Client: The target is the MerR-type HTH domain of multidrug-efflux transporter 1 regulator from Bacillus subtilis: YYSIGEVSKLANVSIKALRYYDKIDLFKPAYVDPDTSYRYYTDSQLIHLDLIKSLKYIGTPLEEMKKAQDL

The starting antibody Fv, numbered sequentially along each chain, is: VH: QVQLVQSGAEVKKPGASVKVSCKASGYTDVTNGIHWVRQAPGQGLEWMGYINLVTGTPKYNEKFRGKATMTSDTSASTAYMELSSLRSDDTAVYYCARLLKGKTYFAYWGQGTTVTVSS VL: DIVMTQSPSTLSASVGDRVTITCKASQDIDDELAWYQQKPGKAPKLLISDADDLESGVPSRFSGSGSGTEFTLTISSLQPDDFATYFCQQHYTPLYTFGQGTKLEIK

Folding the sequences together gives this model.
Amino acid sequence: YYSIGEVSKLANVSIKALRYYDKIDLFKPAYVDPDTSYRYYTDSQLIHLDLIKSLKYIGTPLEEMKKAQDL
Amino acid sequence: QVQLVQSGAEVKKPGASVKVSCKASGYTDVTNGIHWVRQAPGQGLEWMGYINLVTGTPKYNEKFRGKATMTSDTSASTAYMELSSLRSDDTAVYYCARLLKGKTYFAYWGQGTTVTVSS
Amino acid sequence: DIVMTQSPSTLSASVGDRVTITCKASQDIDDELAWYQQKPGKAPKLLISDADDLESGVPSRFSGSGSGTEFTLTISSLQPDDFATYFCQQHYTPLYTFGQGTKLEIK
Repeated sequence: YYSIGEVSKLANVSIKALRYYDKIDLFKPAYVDPDTSYRYYTDSQLIHLDLIKSLKYIGTPLEEMKKAQDL
Repeated sequence: QVQLVQSGAEVKKPGASVKVSCKASGYTDVTNGIHWVRQAPGQGLEWMGYINLVTGTPKYNEKFRGKATMTSDTSASTAYMELSSLRSDDTAVYYCARLLKGKTYFAYWGQGTTVTVSS
Repeated sequence: DIVMTQSPSTLSASVGDRVTITCKASQDIDDELAWYQQKPGKAPKLLISDADDLESGVPSRFSGSGSGTEFTLTISSLQPDDFATYFCQQHYTPLYTFGQGTKLEIK
């Protein structure tokens, strides 16, 4: 697992953006610690995040971005 | 409506033990962990660890491993912290605290329990 | 561990003054910083989270700013109720660490 801070640095996406993506169900953490609320992500999710960044850059609507992730 | 009510002040001699309680009430969006934070006289705050009120599983700040033992009584919604082999530098106010679900900062605090260790 | 360093340790000010308290992190913590107010004999009270998000019920004269390693708490016009000790806390990682505190005194 990667912490939200590690994902933020690796993907060059702010923690604020990652929290927002969770809130709107665009990119949800694989695990949220029930004691501390900290968000954790898998290696494979970093690849999906790159896709989200690309789709967002070209202006893809939210529902199309969710579909592209096979959600 | 979320409340954390702690046990009363304690005065102990060096070498003794003390057990502080923290009773949680209120059914809001809170995490399972009850966190313990200490404050020595005139000093800042130190996070000591937490106990999961549902599972009874603790996690310790390494600094306090062996000094503090965190336990729980899930049916009473109460967390406990026992400090062993007390020394004068264990004199502090001990707070319990709780996070809102989805947040990583302390929204709710107990009133604090003063532990005084004196010879 | 992420070390949080506050300055100044003590600040003397008068009612109506604008004051600024600084908190520095030993590493980049993005905006994951909270500010607490503590009055003598009382538990800490959350003021600000995520560097600049004012907690509900906190007066608008309180504001926070910063990101990365340097953060500020500002009180735009001090009131008598604001004389207290202020702590910053990083919430970037689960090993929560606090600044040493800044005591805000009248005068």

Consultant: All structures and binding effects discussed here are computed predictions, not measurements.

Client: Light-chain (LC) Glu32 touches target Ile15 and forms a salt bridge with Arg19, while LC Tyr92 rests on target Gly5 and Ile15. What about glutamine in place of Glu32 and asparagine in place of Tyr92?

Consultant: The predicted effect is neutral, so the start remains the current lead. Gln32 keeps Ile15 and hydrogen-bonds to Arg19, while Asn92 only grazes the target. New contacts elsewhere may compensate.

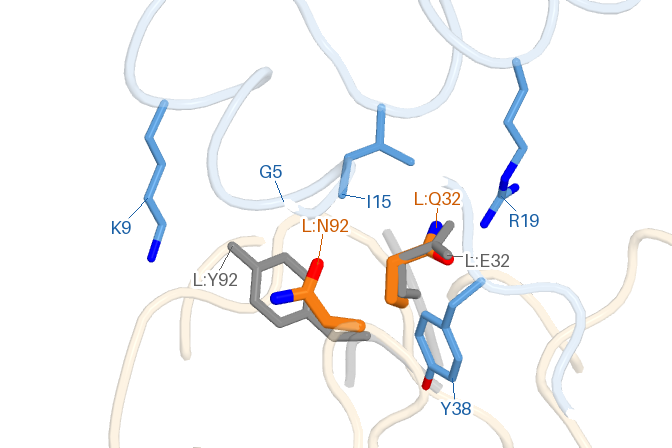
LC Gln32 and Asn92 near target Gly5, Ile15 and Arg19, with old side chains gray, new ones orange and target residues blue. Throughout, dashed lines are the polar contacts of just the one model drawn; the description keeps to bonds found in a majority of the models.

Client: LC Asp28 grazes target Lys9, and LC Asp30 hydrogen-bonds to the target's Ile15 backbone. What about tryptophan in place of both Asp28 and LC Glu32, with proline in place of Asp30?

Consultant: That is predicted to be harmful. No reliable pose emerges, so contacts cannot explain why.

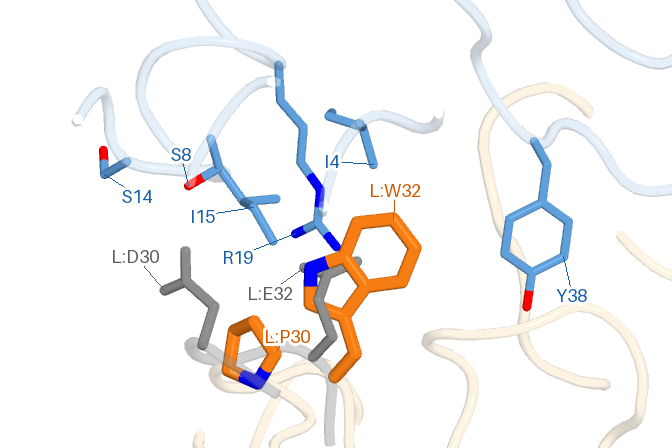
LC Pro30 and Trp32 with target Ser8, Ile15 and Arg19.

Client: The backbones of heavy-chain (HC) Gly102 and LC His91 hydrogen-bond to target Ser37 and Tyr38, respectively. How about threonine in place of Gly102 and methionine in place of His91?

Consultant: The prediction is about level, and the current lead stays. The pose is too uncertain to show how either residue fits.

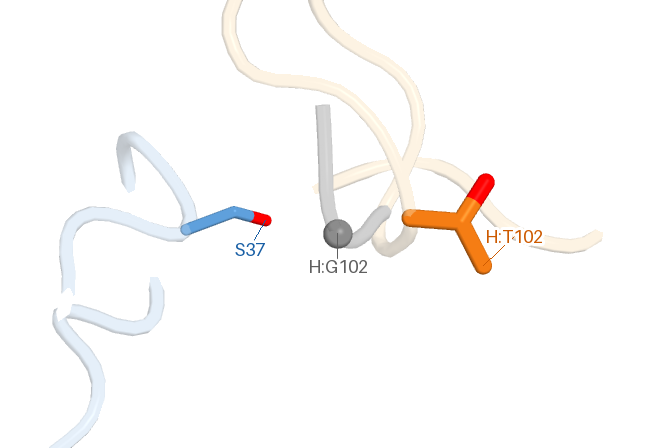
HC Thr102 with target Ser37.

Client: HC Thr104 touches target Ser37 and Tyr38, and LC Pro94 also meets Tyr38. Suppose we have phenylalanine in place of Thr104, valine in place of Pro94, glutamine in place of HC Gly102 and arginine in place of LC Tyr92?

Consultant: The predicted effect is negative. Without a dependable pose, the cause is unclear.

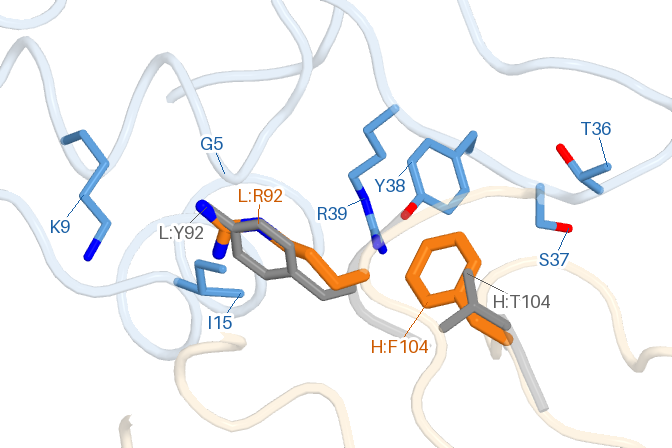
LC Arg92 and HC Phe104 with target Gly5, Ile15, Ser37 and Tyr38.

Client: On HC, Gly33 grazes target Asp35, Thr55 has no stable contact, and Leu99 lies against target Thr36. What about alanine in place of Gly33, arginine in place of Thr55 and histidine in place of Leu99?

Consultant: This variant is predicted to be slightly helpful and becomes the current lead. Ala33 rests on Asp35, and His99 touches Thr36 while hydrogen-bonding to its backbone. Arg55 has no lasting partner in this model. An added methyl and a polar ring may fit this target loop better, though neither is tested alone.

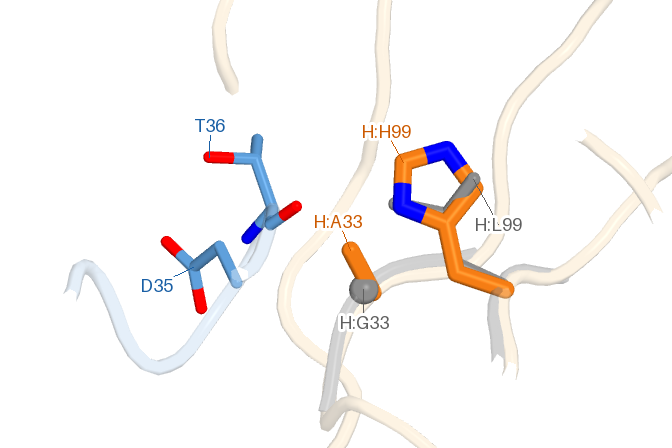
HC Ala33 and His99 with target Asp35 and Thr36.

Client: On HC, Ile34 has no stable contact, Asn52 touches and hydrogen-bonds to target Asp35, and Lys103 now grazes target Thr36 and Ser37. What about valine in place of Ile34, serine in place of Asn52 and glutamate in place of Lys103, plus glutamine in place of LC Glu32?

Consultant: The predicted effect is positive, and all four edits enter the current lead. Ser52 keeps the Asp35 hydrogen bond, Gln32 hydrogen-bonds to target Arg19, and Val34 and Glu103 add no contacts. Unedited HC Asn32 gains packing on target Pro34 and a hydrogen bond to Asp35. The smaller serine might let that loop settle closer, but the credit belongs to the group.

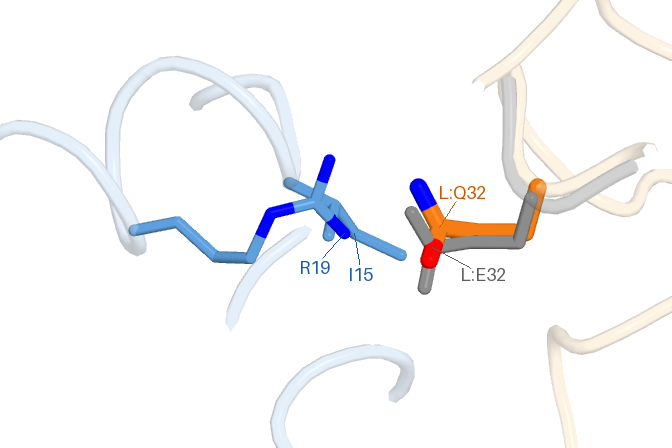
LC Gln32 with target Ile15 and Arg19.

Client: With those contacts present, what about aspartate in place of HC Glu103, serine in place of LC Gln32 and tryptophan in place of LC Pro94, which still meets target Tyr38?

Consultant: They are predicted to be harmless, but are not kept. Trp94 retains Tyr38, while Asp103 and Ser32 only brush the target. Position 94 apparently has room for a large ring.

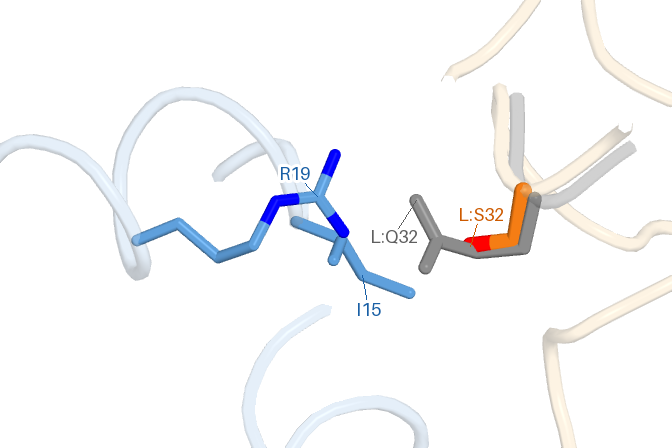
LC Ser32 with target Ile15 and Arg19.

Client: HC Asn32 hydrogen-bonds to target Pro34, backbone to backbone, and to Asp35. What about proline in place of Asn32 and glutamate in place of LC Pro94?

Consultant: Together they are predicted to be harmful. Pro32 keeps the packing but loses both bonds, consistent with proline having no hydrogen-bond donor. Glu94 hydrogen-bonds to target Thr36 and Tyr40, yet sits near the like charge of Asp33. Either edit could be responsible.

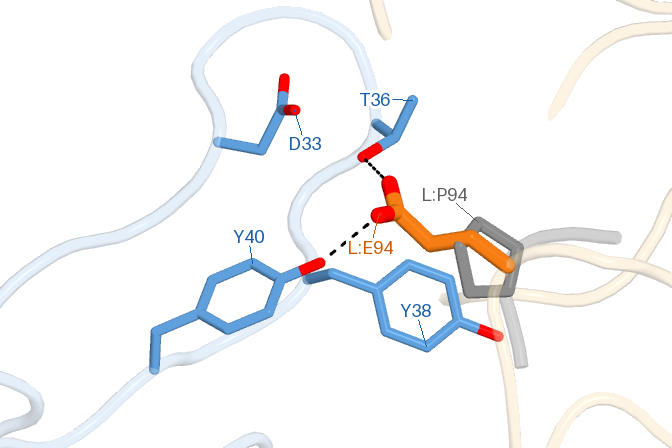
LC Glu94 with target Asp33, Thr36, Tyr38 and Tyr40.

Client: HC His99 and Thr104 touch target Thr36 and Tyr38, respectively. What about alanine in place of His99, proline in place of Thr104, lysine in place of HC Asn32 and glutamate in place of LC Pro94?

Consultant: Here the predicted effect is negative. Ala99 loses Thr36, and Lys32 contacts target Asp35 but loses Pro34. Pro104 shifts to target Arg19, and Glu94 hydrogen-bonds to Thr36. A poorer fit around the target loop is a plausible cause.

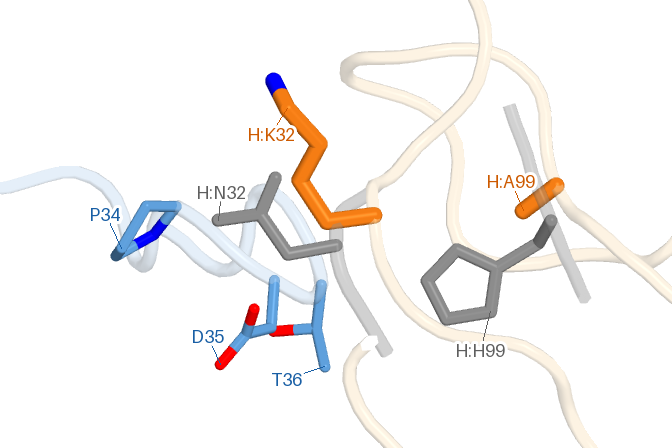
HC Lys32 and Ala99 with target Pro34, Asp35 and Thr36.

Client: HC Leu100 skims target Ser37, and LC Leu33 has no regular target contact. What about glutamate in place of Leu100 and valine in place of Leu33?

Consultant: The pair is predicted to be helpful and joins the current lead. Neither residue gains a contact, so the benefit is probably indirect. Target Arg19 leaves LC Gln32 and Asp50 for a salt bridge with HC Glu103 and a hydrogen bond to the HC Gly102 backbone. HC Asn32 also adds a bond to the target's Pro34 backbone.

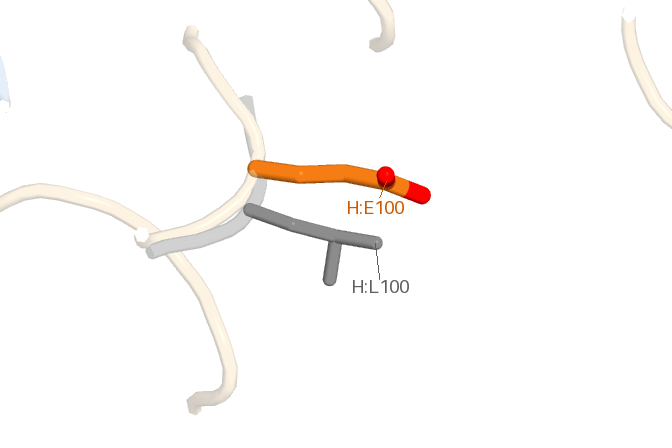
Glutamate in place of HC Leu100, with no target residue near enough to draw.

Client: HC His99 hydrogen-bonds to target Thr36, LC Asp30 to target Ser8 and Ile15, and the LC Thr93 backbone to target Tyr38. What about isoleucine in place of His99, serine in place of Asp30 and aspartate in place of Thr93?

Consultant: Little change is predicted, so the current lead stands. Those bonds disappear, although Ser30 still touches Ile15, and target Arg19 switches to HC Thr104 and LC Gln32. The contacts do not explain why the losses cost so little.

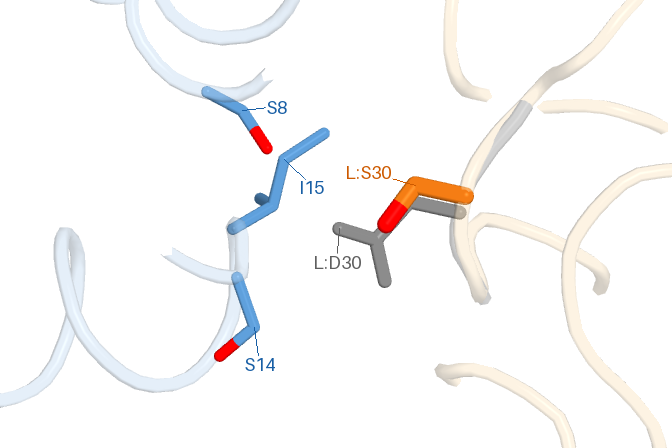
LC Ser30 with target Ser8, Ser14 and Ile15.

Client: HC Asn32 holds target Pro34 and Asp35, HC Glu100 skims Ser37, and the LC Asp28 and His91 backbones bond to target Lys9 and Tyr38. What about threonine in place of Asn32, serine in place of Glu100, lysine in place of Asp28 and valine in place of His91?

Consultant: The predicted effect is strongly negative. Thr32 keeps only an Asp35 hydrogen bond, and Lys28 loses Lys9, perhaps through charge repulsion. Ser100 and Val91 preserve the old contacts, but HC Gly102 and Glu103 release target Arg19. Losing Asn32 may matter, though several things change together.

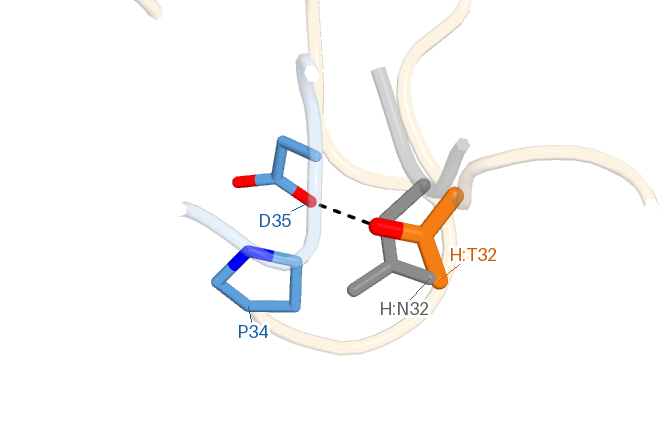
HC Thr32 with target Pro34 and Asp35.

Client: HC Glu103 pairs with target Arg19, while HC Thr104 and LC Tyr96 touch target Tyr38. What about lysine in place of Glu103, proline in place of Thr104 and arginine in place of Tyr96?

Consultant: This variant is predicted to be harmless, without replacing the current lead. Pro104 and Arg96 both meet Tyr38, and Arg96 adds a hydrogen bond. Lys103 loses Arg19, which returns to LC Gln32 and Asp50, probably offsetting the loss.

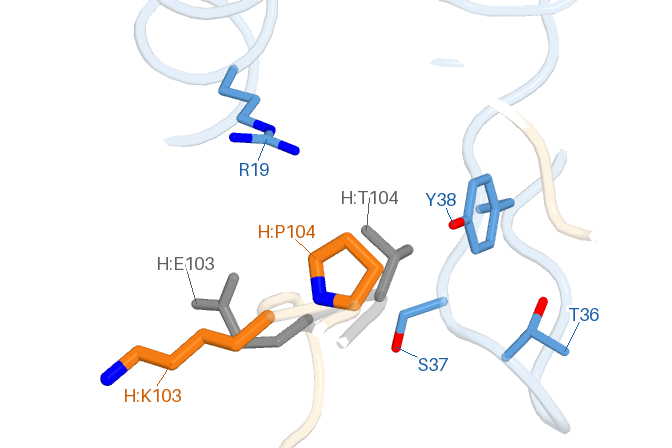
HC Lys103 and Pro104 with target Arg19 and Tyr38.

Client: On HC, Ala33 and Ser52 contact target Asp35, Arg55 now forms salt bridges with target Asp33 and Asp35, and Val34 has no stable contact. What about glycine in place of Ala33, isoleucine in place of Val34, asparagine in place of Ser52 and threonine in place of Arg55?

Consultant: Restoring these starting residues is predicted to be harmful. Gly33 and Asn52 still bond to Asp35, and Ile34 stays out of contact. However, the methyl packing, the salt bridges and HC Asn32's side-chain bonds vanish, suggesting that the replaced residues collectively suit this acidic patch.

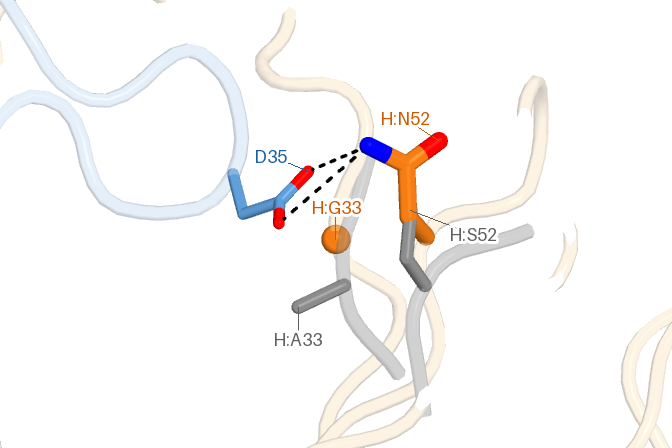
HC Gly33 and Asn52 with target Asp35.

Client: Which design is best overall?

Consultant: The current lead, carrying HC Ala33, Val34, Ser52, Arg55, His99, Glu100 and Glu103, with LC Gln32 and Val33. Its predicted improvement over the start is large, and its modelled interface is moderately confident. Its sequence is: VH: QVQLVQSGAEVKKPGASVKVSCKASGYTDVTNAVHWVRQAPGQGLEWMGYISLVRGTPKYNEKFRGKATMTSDTSASTAYMELSSLRSDDTAVYYCARHEKGETYFAYWGQGTTVTVSS VL: DIVMTQSPSTLSASVGDRVTITCKASQDIDDQVAWYQQKPGKAPKLLISDADDLESGVPSRFSGSGSGTEFTLTISSLQPDDFATYFCQQHYTPLYTFGQGTKLEIK

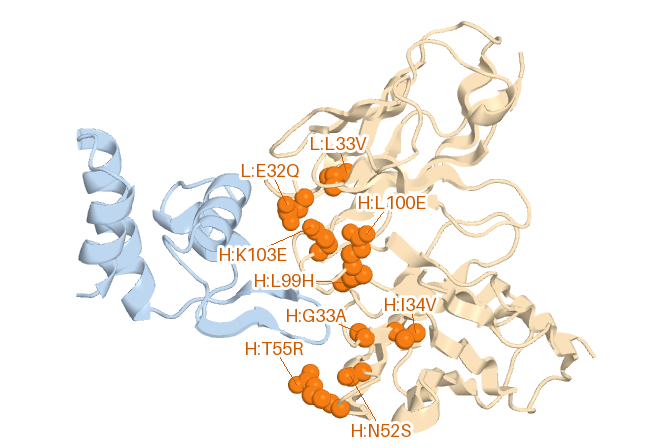
The final complex, with the target pale blue, the binder pale orange and side chains that differ from the start as orange spheres.

Client: What does this target want from a binder?

Consultant: The predictions favor a close, polar fit around target Asp33 to Thr36: hydrogen-bonding asparagine at HC 32, small residues at HC 33 and 52, and a positive charge at HC 55. Histidine fits at HC 99 but appears replaceable.

Target Tyr38 is met by backbone bonds from LC 91 and 93 and by packing from LC 94, LC 96 and HC 104, where several side chains fit. Target Ile15 rests against LC 30, 32 and 92, which also tolerate some change. The target's basic residues find acidic partners: LC Asp31 and Asp52 for Lys16, and either HC Glu103 or LC Asp50 for Arg19.

The predictions argue against replacing HC Asn32, placing glutamate at LC 94 near the acidic patch, or loading LC 28 to 32 with tryptophan and proline. Each preference is inferred from edits made in combination.